The target was a Paenibacillus NAD(P)-dependent oxidoreductase of the short-chain dehydrogenase/reductase (SDR) family, possibly just one domain of it. The site combined helices and strands with short stretches of loop, and the binder was an antibody Fv.

Target sequence: MKNKVVIVTGAGTGLGKAVAIKLAEEGAQVVLVGRRKEKLQDVAQIIKNSGGQSLIIPADITDQDDVQRLRDQVLEQTGRIDVLINNAQGVQVRTSPFMI

Starting design: VH: EVQLVESGPALVKPTQTLTLTCSFSGFSLSDSGVRVSWIRQPPGKALEWLALIAPSDDGDYITYSSSLKTRLTISKDTSKSQVVLTMTNMDPVDTATYYCARLGDVSTGSFGAFDLWGRGTLVTVSS VL: QPVLTQPPSASGTPGQRVTISCSGSSSDIGLFYVSWYQQVPGTAPKLLIYGDDNRPSGVPDRFSGSKSATSASLAISGLQSEDEADYYCAAPPYSSGSATVFGGGTKLTVL

Co-folded model of the target and the binder:
């Protein structure tokens, strides 16, 4: 996963949190997505403490405007989207940029 | 050595269109995923971000300062290792030093930051 | 639009520690990576700090960055006359549609 940009939804708790931390350990730039920014900040601190990289984007993935904003923000910050792990709507893995 | 160099006119008349070119040496735009912004600085004033061009799945991802977006166009020519900014309807308040800068990525470790800057080019808009 | 607020000036004497703050107009600065730039008059800006607290190769370790939920800080320890410059913070304020916003800058004078 080194130098891959991976979006993880529902990343603040549970499975999403565990997946995000593991991917960061494998060298991915992990984009932490969820509605509760404080939970995402906790996960980001864990990743930072382990020498990993993450980016926090609070968003409601059921809202199309939020999804568009999320895509734009990831592209602006990192320049790419390699993997989407959609944990918030059930676990789904995609290997291409998230499109509306 | 990796370098960015801005080029364009030093003097522009009001209402004219400014065209600035950012030229890259020591690396290529064609396959590196390089992200480039234009940033300006009026004499004695703060830095102001103008535009970003970055690679995307379906061409280029482009975004502009919201206050200036109707006047700005950014493009790139990977065969020439160049990024071009066009700014329409120039006014004396647009007098500034114009910089191009590289936005770092995950491979450089400086992602989200401008880790390489051109020396800048002063553009004066006459009365 | 989010605004990054910096003090317009700061000063210190050689050997002192000086801190320059950067606060957002919203409480969300803690969600974004902050970068810091040094600009010696007449020259282009130079990256000092990225990702809140990382130094690029070639930046002396007397420069350090930190960030809380509400503000970011650049600290310069062992102040030297060559540190006299303008200093800018930057962050990506997504609510405005701009990819990056710069703070207003801080002019550091070394007495």
């Amino acid at each position: 996963m080194k130098n891959k940009v991976v979006i993880v939804t529902g990343a603040g708790t549970g499975l999403g949190k565990a997946v995000a931390i593991k991917l960061a350990e494998e060298g991915a730039q992990v984009v932490l997505v969820g509605r509760r920014k404080e939970k995402l900040q906790d996960v980001a601190q864990i990743i930072k403490n382990s020498g990993g990289q993450s980016l926090i984007i609070p968003a409601d993935i059921t809202d199309q405007d939020d999804v568009q904003r999320l895509r734009d923000q990831v592209l602006e910050q990192t320049g790419r989207i390699d993997v989407l792990i959609n944990n918030a709507q059930g676990v789904q893995v995609r290997t291409s940029p998230f499109m509306i | 050595e990796v370098q960015l160099v801005e080029s364009g006119p030093a003097l522009v008349k009001p209402t004219q269109t400014l065209t600035l070119t950012c030229s890259f040496s020591g690396f290529s735009l064609s396959d590196s995923g390089v992200r480039v912004s234009w940033i300006r600085q009026p004499p004695g004033k703060a830095l102001e971000w103008l535009a970003l061009i970055a690679p995307s799945d379906d061409g280029d991802y482009i975004t502009y300062s919201s206050s200036l977006k109707t006047r700005l166009t950014i493009s790139k020519d990977t065969s020439k290792s160049q990024v071009v900014l066009t700014m329409t309807n120039m006014d004396p308040v647009d007098t500034a030093t114009y910089y191009c800068a590289r936005l770092g990525d995950v491979s450089t470790g400086s992602f989200g930051a401008f880790d390489l800057w051109g020396r800048g080019t002063l553009v004066t808009v006459s009365s | 639009q989010p605004v990054l607020t910096q003090p317009p000036s700061a000063s210190g004497t050689p050997g002192q520690r000086v801190t320059i703050s950067c606060s957002g107009s919203s409480s969300d600065i803690g969600l974004f990576y902050v970068s810091w730039y040094q600009q010696v008059p007449g020259t282009a800006p130079k990256l000092l700090i990225y990702g809140d607290d990382n130094r690029p190769s070639g930046v002396p370790d007397r420069f350090s960055g930190s960030k809380s939920a509400t503000s970011a800080s650049l600290a310069i320890s062992g102040l030297q006359s060559e540190d006299e410059a303008d200093y800018y913070c930057a962050a990506p304020p997504y609510s405005s549609g701009s990819a990056t916003v710069f703070g207003g800058g801080t002019k550091l004078t070394v007495l």

Nothing here was measured: all structures were predicted, and every statement about binding was inferred from them. Numbering runs sequentially along each chain and follows no antibody scheme. Binder residues are marked VH or VL.

At the outset, VH gathered around the end of the target helix running through Asp72 to Thr78, with VH Leu52, Tyr61 and Thr63 all meeting target Glu76. VL Tyr33 hydrogen-bonded to the backbone of target Ser54 in a strand, while VL Asp28 and Asp53 formed salt bridges with target Lys37 and Lys48. Each round mutated the parent, meaning the best design so far, and was judged against it.

Round 1 changed VH tyrosine 61 to alanine in CDR-H2. The tyrosine had rested against target Asp72, Leu75 and Glu76 and hydrogen-bonded to Glu76. The mutation was expected to reduce affinity. No reliable binding pose emerged, probably because a methyl group could replace neither the broad ring nor its hydroxyl.

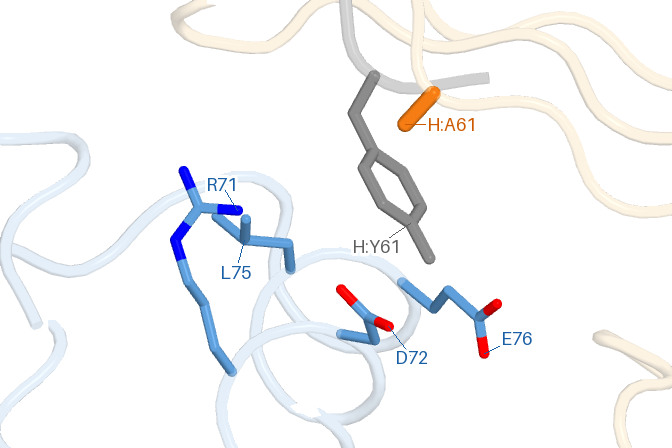
VH tyrosine 61 to alanine, with the old side chain gray, the new one orange, and target Arg71, Asp72, Leu75 and Glu76 blue. Dashes in these pictures mark polar contacts in a single prediction; the discussion ignores those that don't recur across predictions.

Round 2 combined VH tyrosine 61 to phenylalanine with VL leucine 31 to tryptophan. The tyrosine had held the helix at Glu76, and the leucine, in CDR-L1, had lain against target Gln41, Ile56 and Pro58. Lower affinity was expected of the pair, and the variant could not be placed with confidence. The missing hydroxyl or the bulky indole could have been responsible.

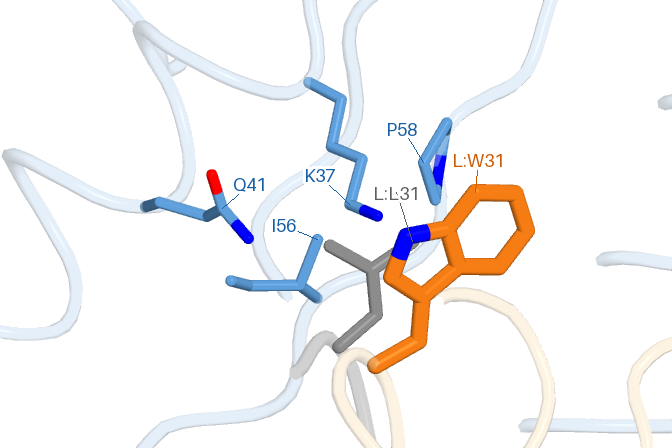
VL leucine 31 to tryptophan, beside target Lys37, Gln41, Ile56 and Pro58.

Round 3 took VL tyrosine 94 to valine in CDR-L3, where the ring had only grazed target Gln73. This was expected to reduce affinity, and it left the pose uncertain. So faint a contact did not explain the loss, although a beta-branched residue might have altered the loop's shape.

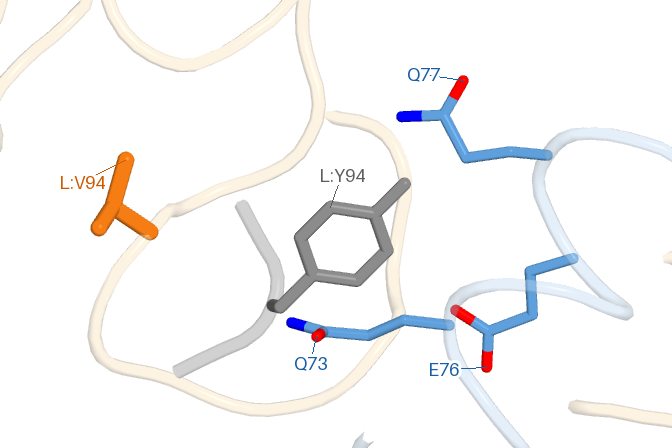
VL tyrosine 94 to valine, laid onto the parent's pose, with target Gln73, Glu76 and Gln77.

In round 4 the mutation was VL glycine 30 to leucine, at a CDR-L1 position just brushing target Gln41. A reduction in affinity was expected. New contacts could not be assigned, but the loop may have needed glycine's flexibility or lacked room for a side chain.

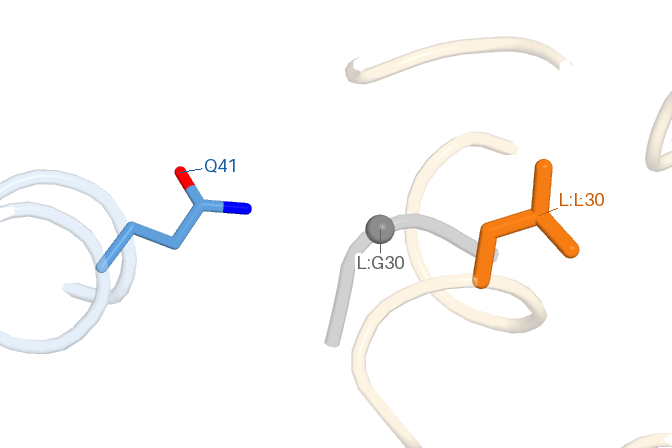
VL glycine 30 to leucine, near target Gln41.

Round 5 changed VH tyrosine 61 to leucine, replacing the ring that met target Asp72, Leu75 and Glu76. Leucine, like alanine, was expected to reduce affinity, and it gave no dependable pose. Hydrophobic bulk alone seemed insufficient on this acidic patch, where tyrosine could both pack and donate a hydrogen bond.

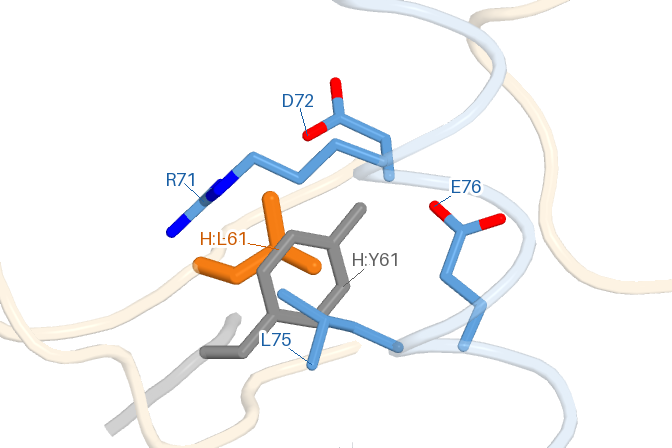
VH tyrosine 61 to leucine, facing target Arg71, Asp72, Leu75 and Glu76.

Round 6 paired VL aspartate 53 to asparagine with VL proline 92 to valine. The aspartate, in CDR-L2, had formed the salt bridge to target Lys48, and the proline, in CDR-L3, had leaned on target Gln77. Together the mutations were expected to reduce affinity, and the binding mode became unclear. One removed a charge and the other a backbone constraint, so either might have mattered.

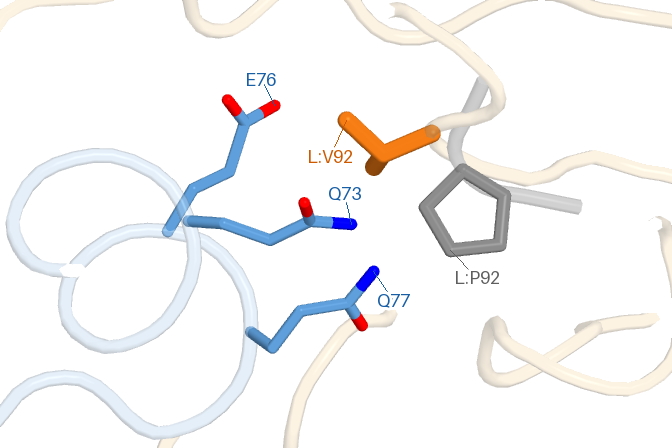
VL proline 92 to valine, with target Gln73, Glu76 and Gln77.

Round 7 brought VH arginine 35 to tyrosine and VH aspartate 105 to glutamate. The CDR-H1 arginine had hydrogen-bonded to the backbone of target Glu76 and Gln77 and lain over Thr78 and Gly79, while the CDR-H3 aspartate had scarcely reached Thr78. Affinity was expected to fall, and no convincing complex was obtained. Arginine suits the exposed carbonyls at a helix's C-terminal end, which made its loss a plausible cause, though the glutamate could not be excluded.

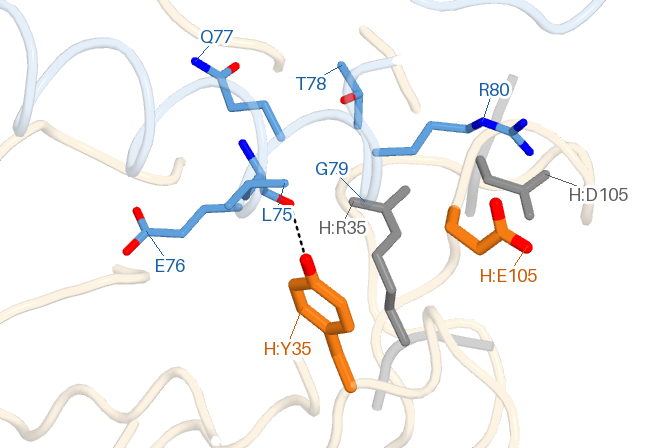
VH arginine 35 to tyrosine and VH aspartate 105 to glutamate, alongside target Leu75 through Arg80.

Round 8 changed VH glycine 112 to serine in CDR-H3, where the glycine had lightly touched target Gln77. The mutation was expected to enhance affinity, and this variant became the parent. Serine's own contact with Gln77 stayed marginal, but neighbouring VH Phe111 now reached target Leu55. Being less flexible than glycine, serine may have steadied the loop in a shape that allowed this hydrophobic contact.

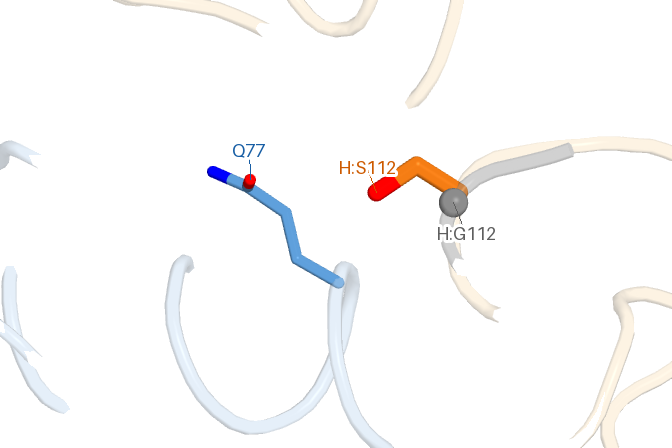
VH glycine 112 to serine, next to target Gln77.

Round 9 tried VH glycine 33 to tyrosine, at a CDR-H1 position with no lasting target contact. Relative to the new parent, it was expected to reduce affinity. The pose was unresolved, and the contacts offered no explanation.

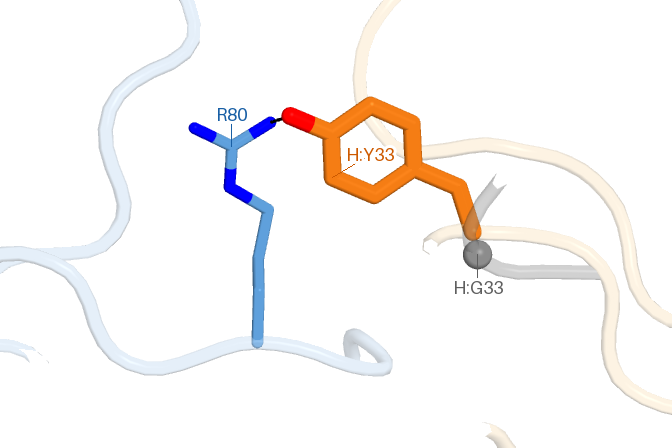
VH glycine 33 to tyrosine, shown with target Arg80.

Round 10 changed VL tyrosine 94 to aspartate. In this parent, the ring had skimmed target Pro58 and Gln73. A large reduction in affinity was expected, with no trustworthy pose. Since valine had also fared poorly, the aromatic ring probably contributed more than its light contacts suggested, and a negative charge near the acidic helix may have added a penalty.

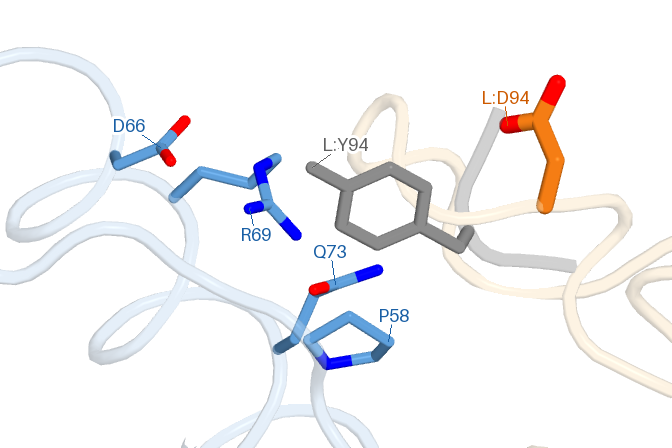
VL tyrosine 94 to aspartate, with target Pro58, Asp66, Arg69 and Gln73.

Round 11 joined VH arginine 35 to methionine with VH tyrosine 61 to asparagine. The arginine had bonded to the backbone of target Glu76 and Gln77, and the tyrosine had met Asp72 and bonded to Glu76. This combination was expected to reduce affinity sharply, and its interface could not be defined. Methionine's side chain cannot donate hydrogen bonds and asparagine lacks tyrosine's reach, so either or both may have loosened the hold on the helix.

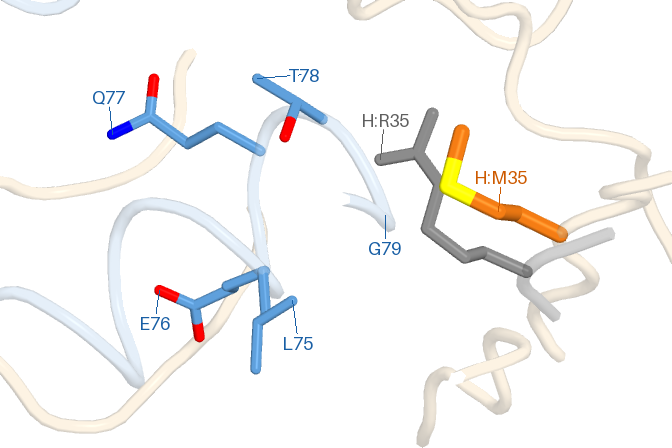
VH arginine 35 to methionine, beside target Leu75 through Gly79.

Round 12 took VL alanine 99 to asparagine in CDR-L3, where the methyl group had made glancing contact with target Glu76. Expected affinity dropped steeply. Without a settled pose the reason was uncertain, but a larger polar group may have crowded a glutamate already surrounded by VH residues.

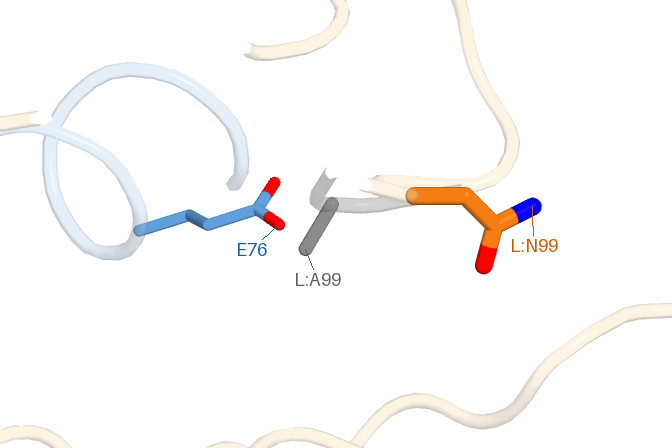
VL alanine 99 to asparagine, near target Glu76.

Round 13 changed VH alanine 54 to valine in CDR-H2. The alanine had made no consistent contact with the target. This mutation was expected to enhance affinity greatly, and it joined VH Ser112 in the parent. The valine packed against target Gly79, and VH Asp58 gained contact with target Phe98. Glycine leaves its backbone accessible, and valine's extra methyl groups probably filled a gap above it.

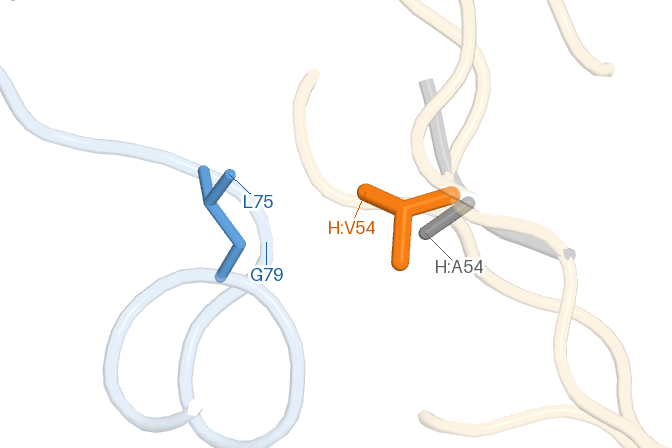
VH alanine 54 to valine, with target Leu75 and Gly79.

Round 14 combined VH glycine 33 to tyrosine with VH valine 106 to isoleucine. By then the glycine grazed target Thr78, and the CDR-H3 valine sat against target Asn3 and Thr78. Enhanced affinity was expected, and both mutations were carried forward. The isoleucine contacted target Val5, Gln29 and Thr78, the tyrosine found no stable partner on the target, and VL Ser27 gained a hydrogen bond to target Lys37. Isoleucine's longer reach onto the strands may have helped, but it was never tested alone. The tyrosine had been unfavorable in an earlier parent, and its role in this one remained unknown.

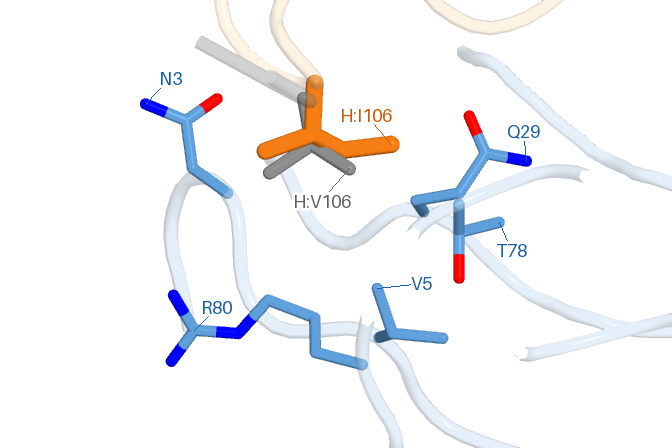
VH valine 106 to isoleucine, among target Asn3, Val5, Gln29, Thr78 and Arg80.

Round 15 paired VH tyrosine 61 to asparagine with VH serine 107 to glutamine. The tyrosine had covered target Asp72, Leu75 and Glu76, keeping its hydrogen bond, while the CDR-H3 serine had only brushed target Asn3. The pair was expected to reduce affinity severely and yielded no clear pose. Loss of the tyrosine was the likelier cause, given the single mutations there, although the glutamine might have contributed.

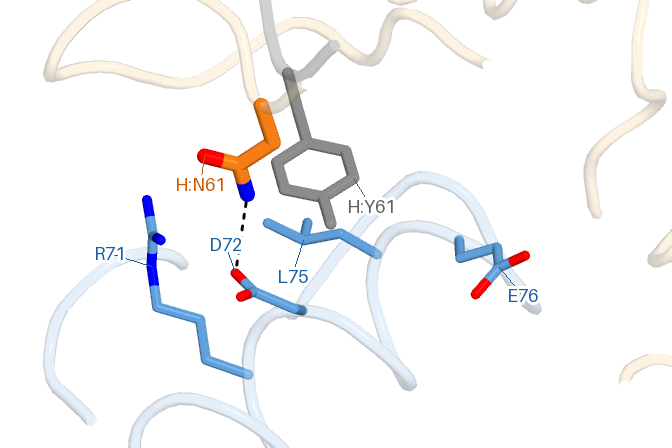
VH tyrosine 61 to asparagine, opposite target Arg71, Asp72, Leu75 and Glu76.

Round 16 changed VL alanine 99 to leucine, at a position now packed against target Glu76. Much lower affinity was expected, and the variant had no reliable placement. Polar asparagine and nonpolar leucine had both been costly, which pointed to size as the likely problem.

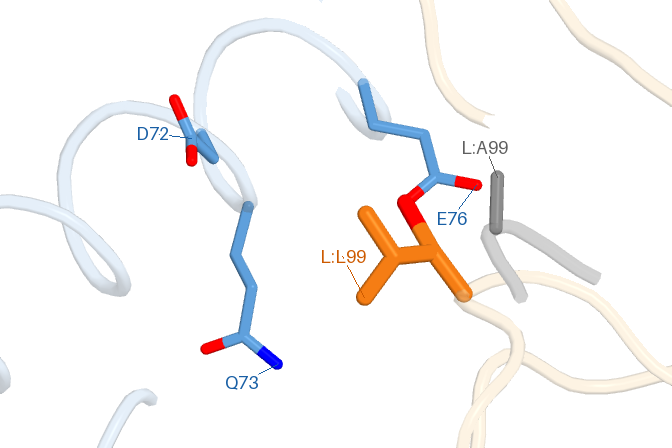
VL alanine 99 to leucine, with target Asp72, Gln73 and Glu76.

The best design overall came from round 14 and was expected to have far higher affinity than the start. Its mutations all lay in VH: glycine 33 to tyrosine, alanine 54 to valine, valine 106 to isoleucine and glycine 112 to serine.

Final design: VH: EVQLVESGPALVKPTQTLTLTCSFSGFSLSDSYVRVSWIRQPPGKALEWLALIVPSDDGDYITYSSSLKTRLTISKDTSKSQVVLTMTNMDPVDTATYYCARLGDISTGSFSAFDLWGRGTLVTVSS VL: QPVLTQPPSASGTPGQRVTISCSGSSSDIGLFYVSWYQQVPGTAPKLLIYGDDNRPSGVPDRFSGSKSATSASLAISGLQSEDEADYYCAAPPYSSGSATVFGGGTKLTVL

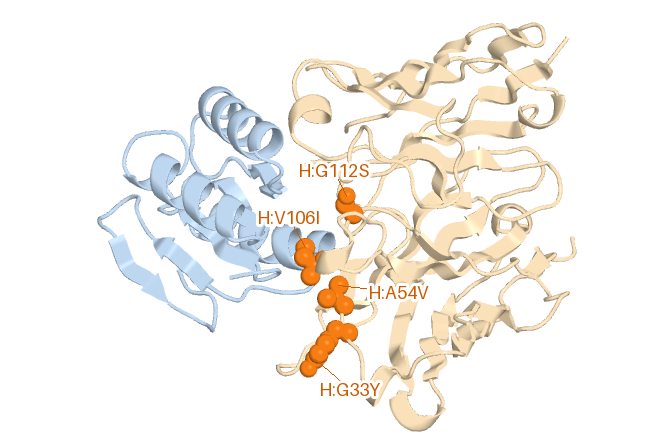
The whole final complex, with the target pale blue, the binder pale orange and the side chains that differ from the start as orange spheres.

Above all, the predictions favored a close fit around the target helix ending at Thr78. They preferred arginine at VH 35 to bond with the backbone, tyrosine at VH 61 to pack and bond with target Glu76, and a small alanine at VL 99. Modest additions nearby were rewarded, namely valine at VH 54 over target Gly79 and serine at VH 112. In the best model, hydrophobic VH Ile106 and Phe111 covered the adjoining strands, while VL Tyr94 packed against target Pro58 and Gln73.

The favored design also kept VL Leu31, Tyr33 and Pro92, along with the salt bridge from VL Asp53 to target Lys48, although their separate contributions were not established. The predictions argued against shrinking the tyrosines at VH 61 and VL 94, putting a bulky residue in place of VL Gly30, or enlarging VL Ala99.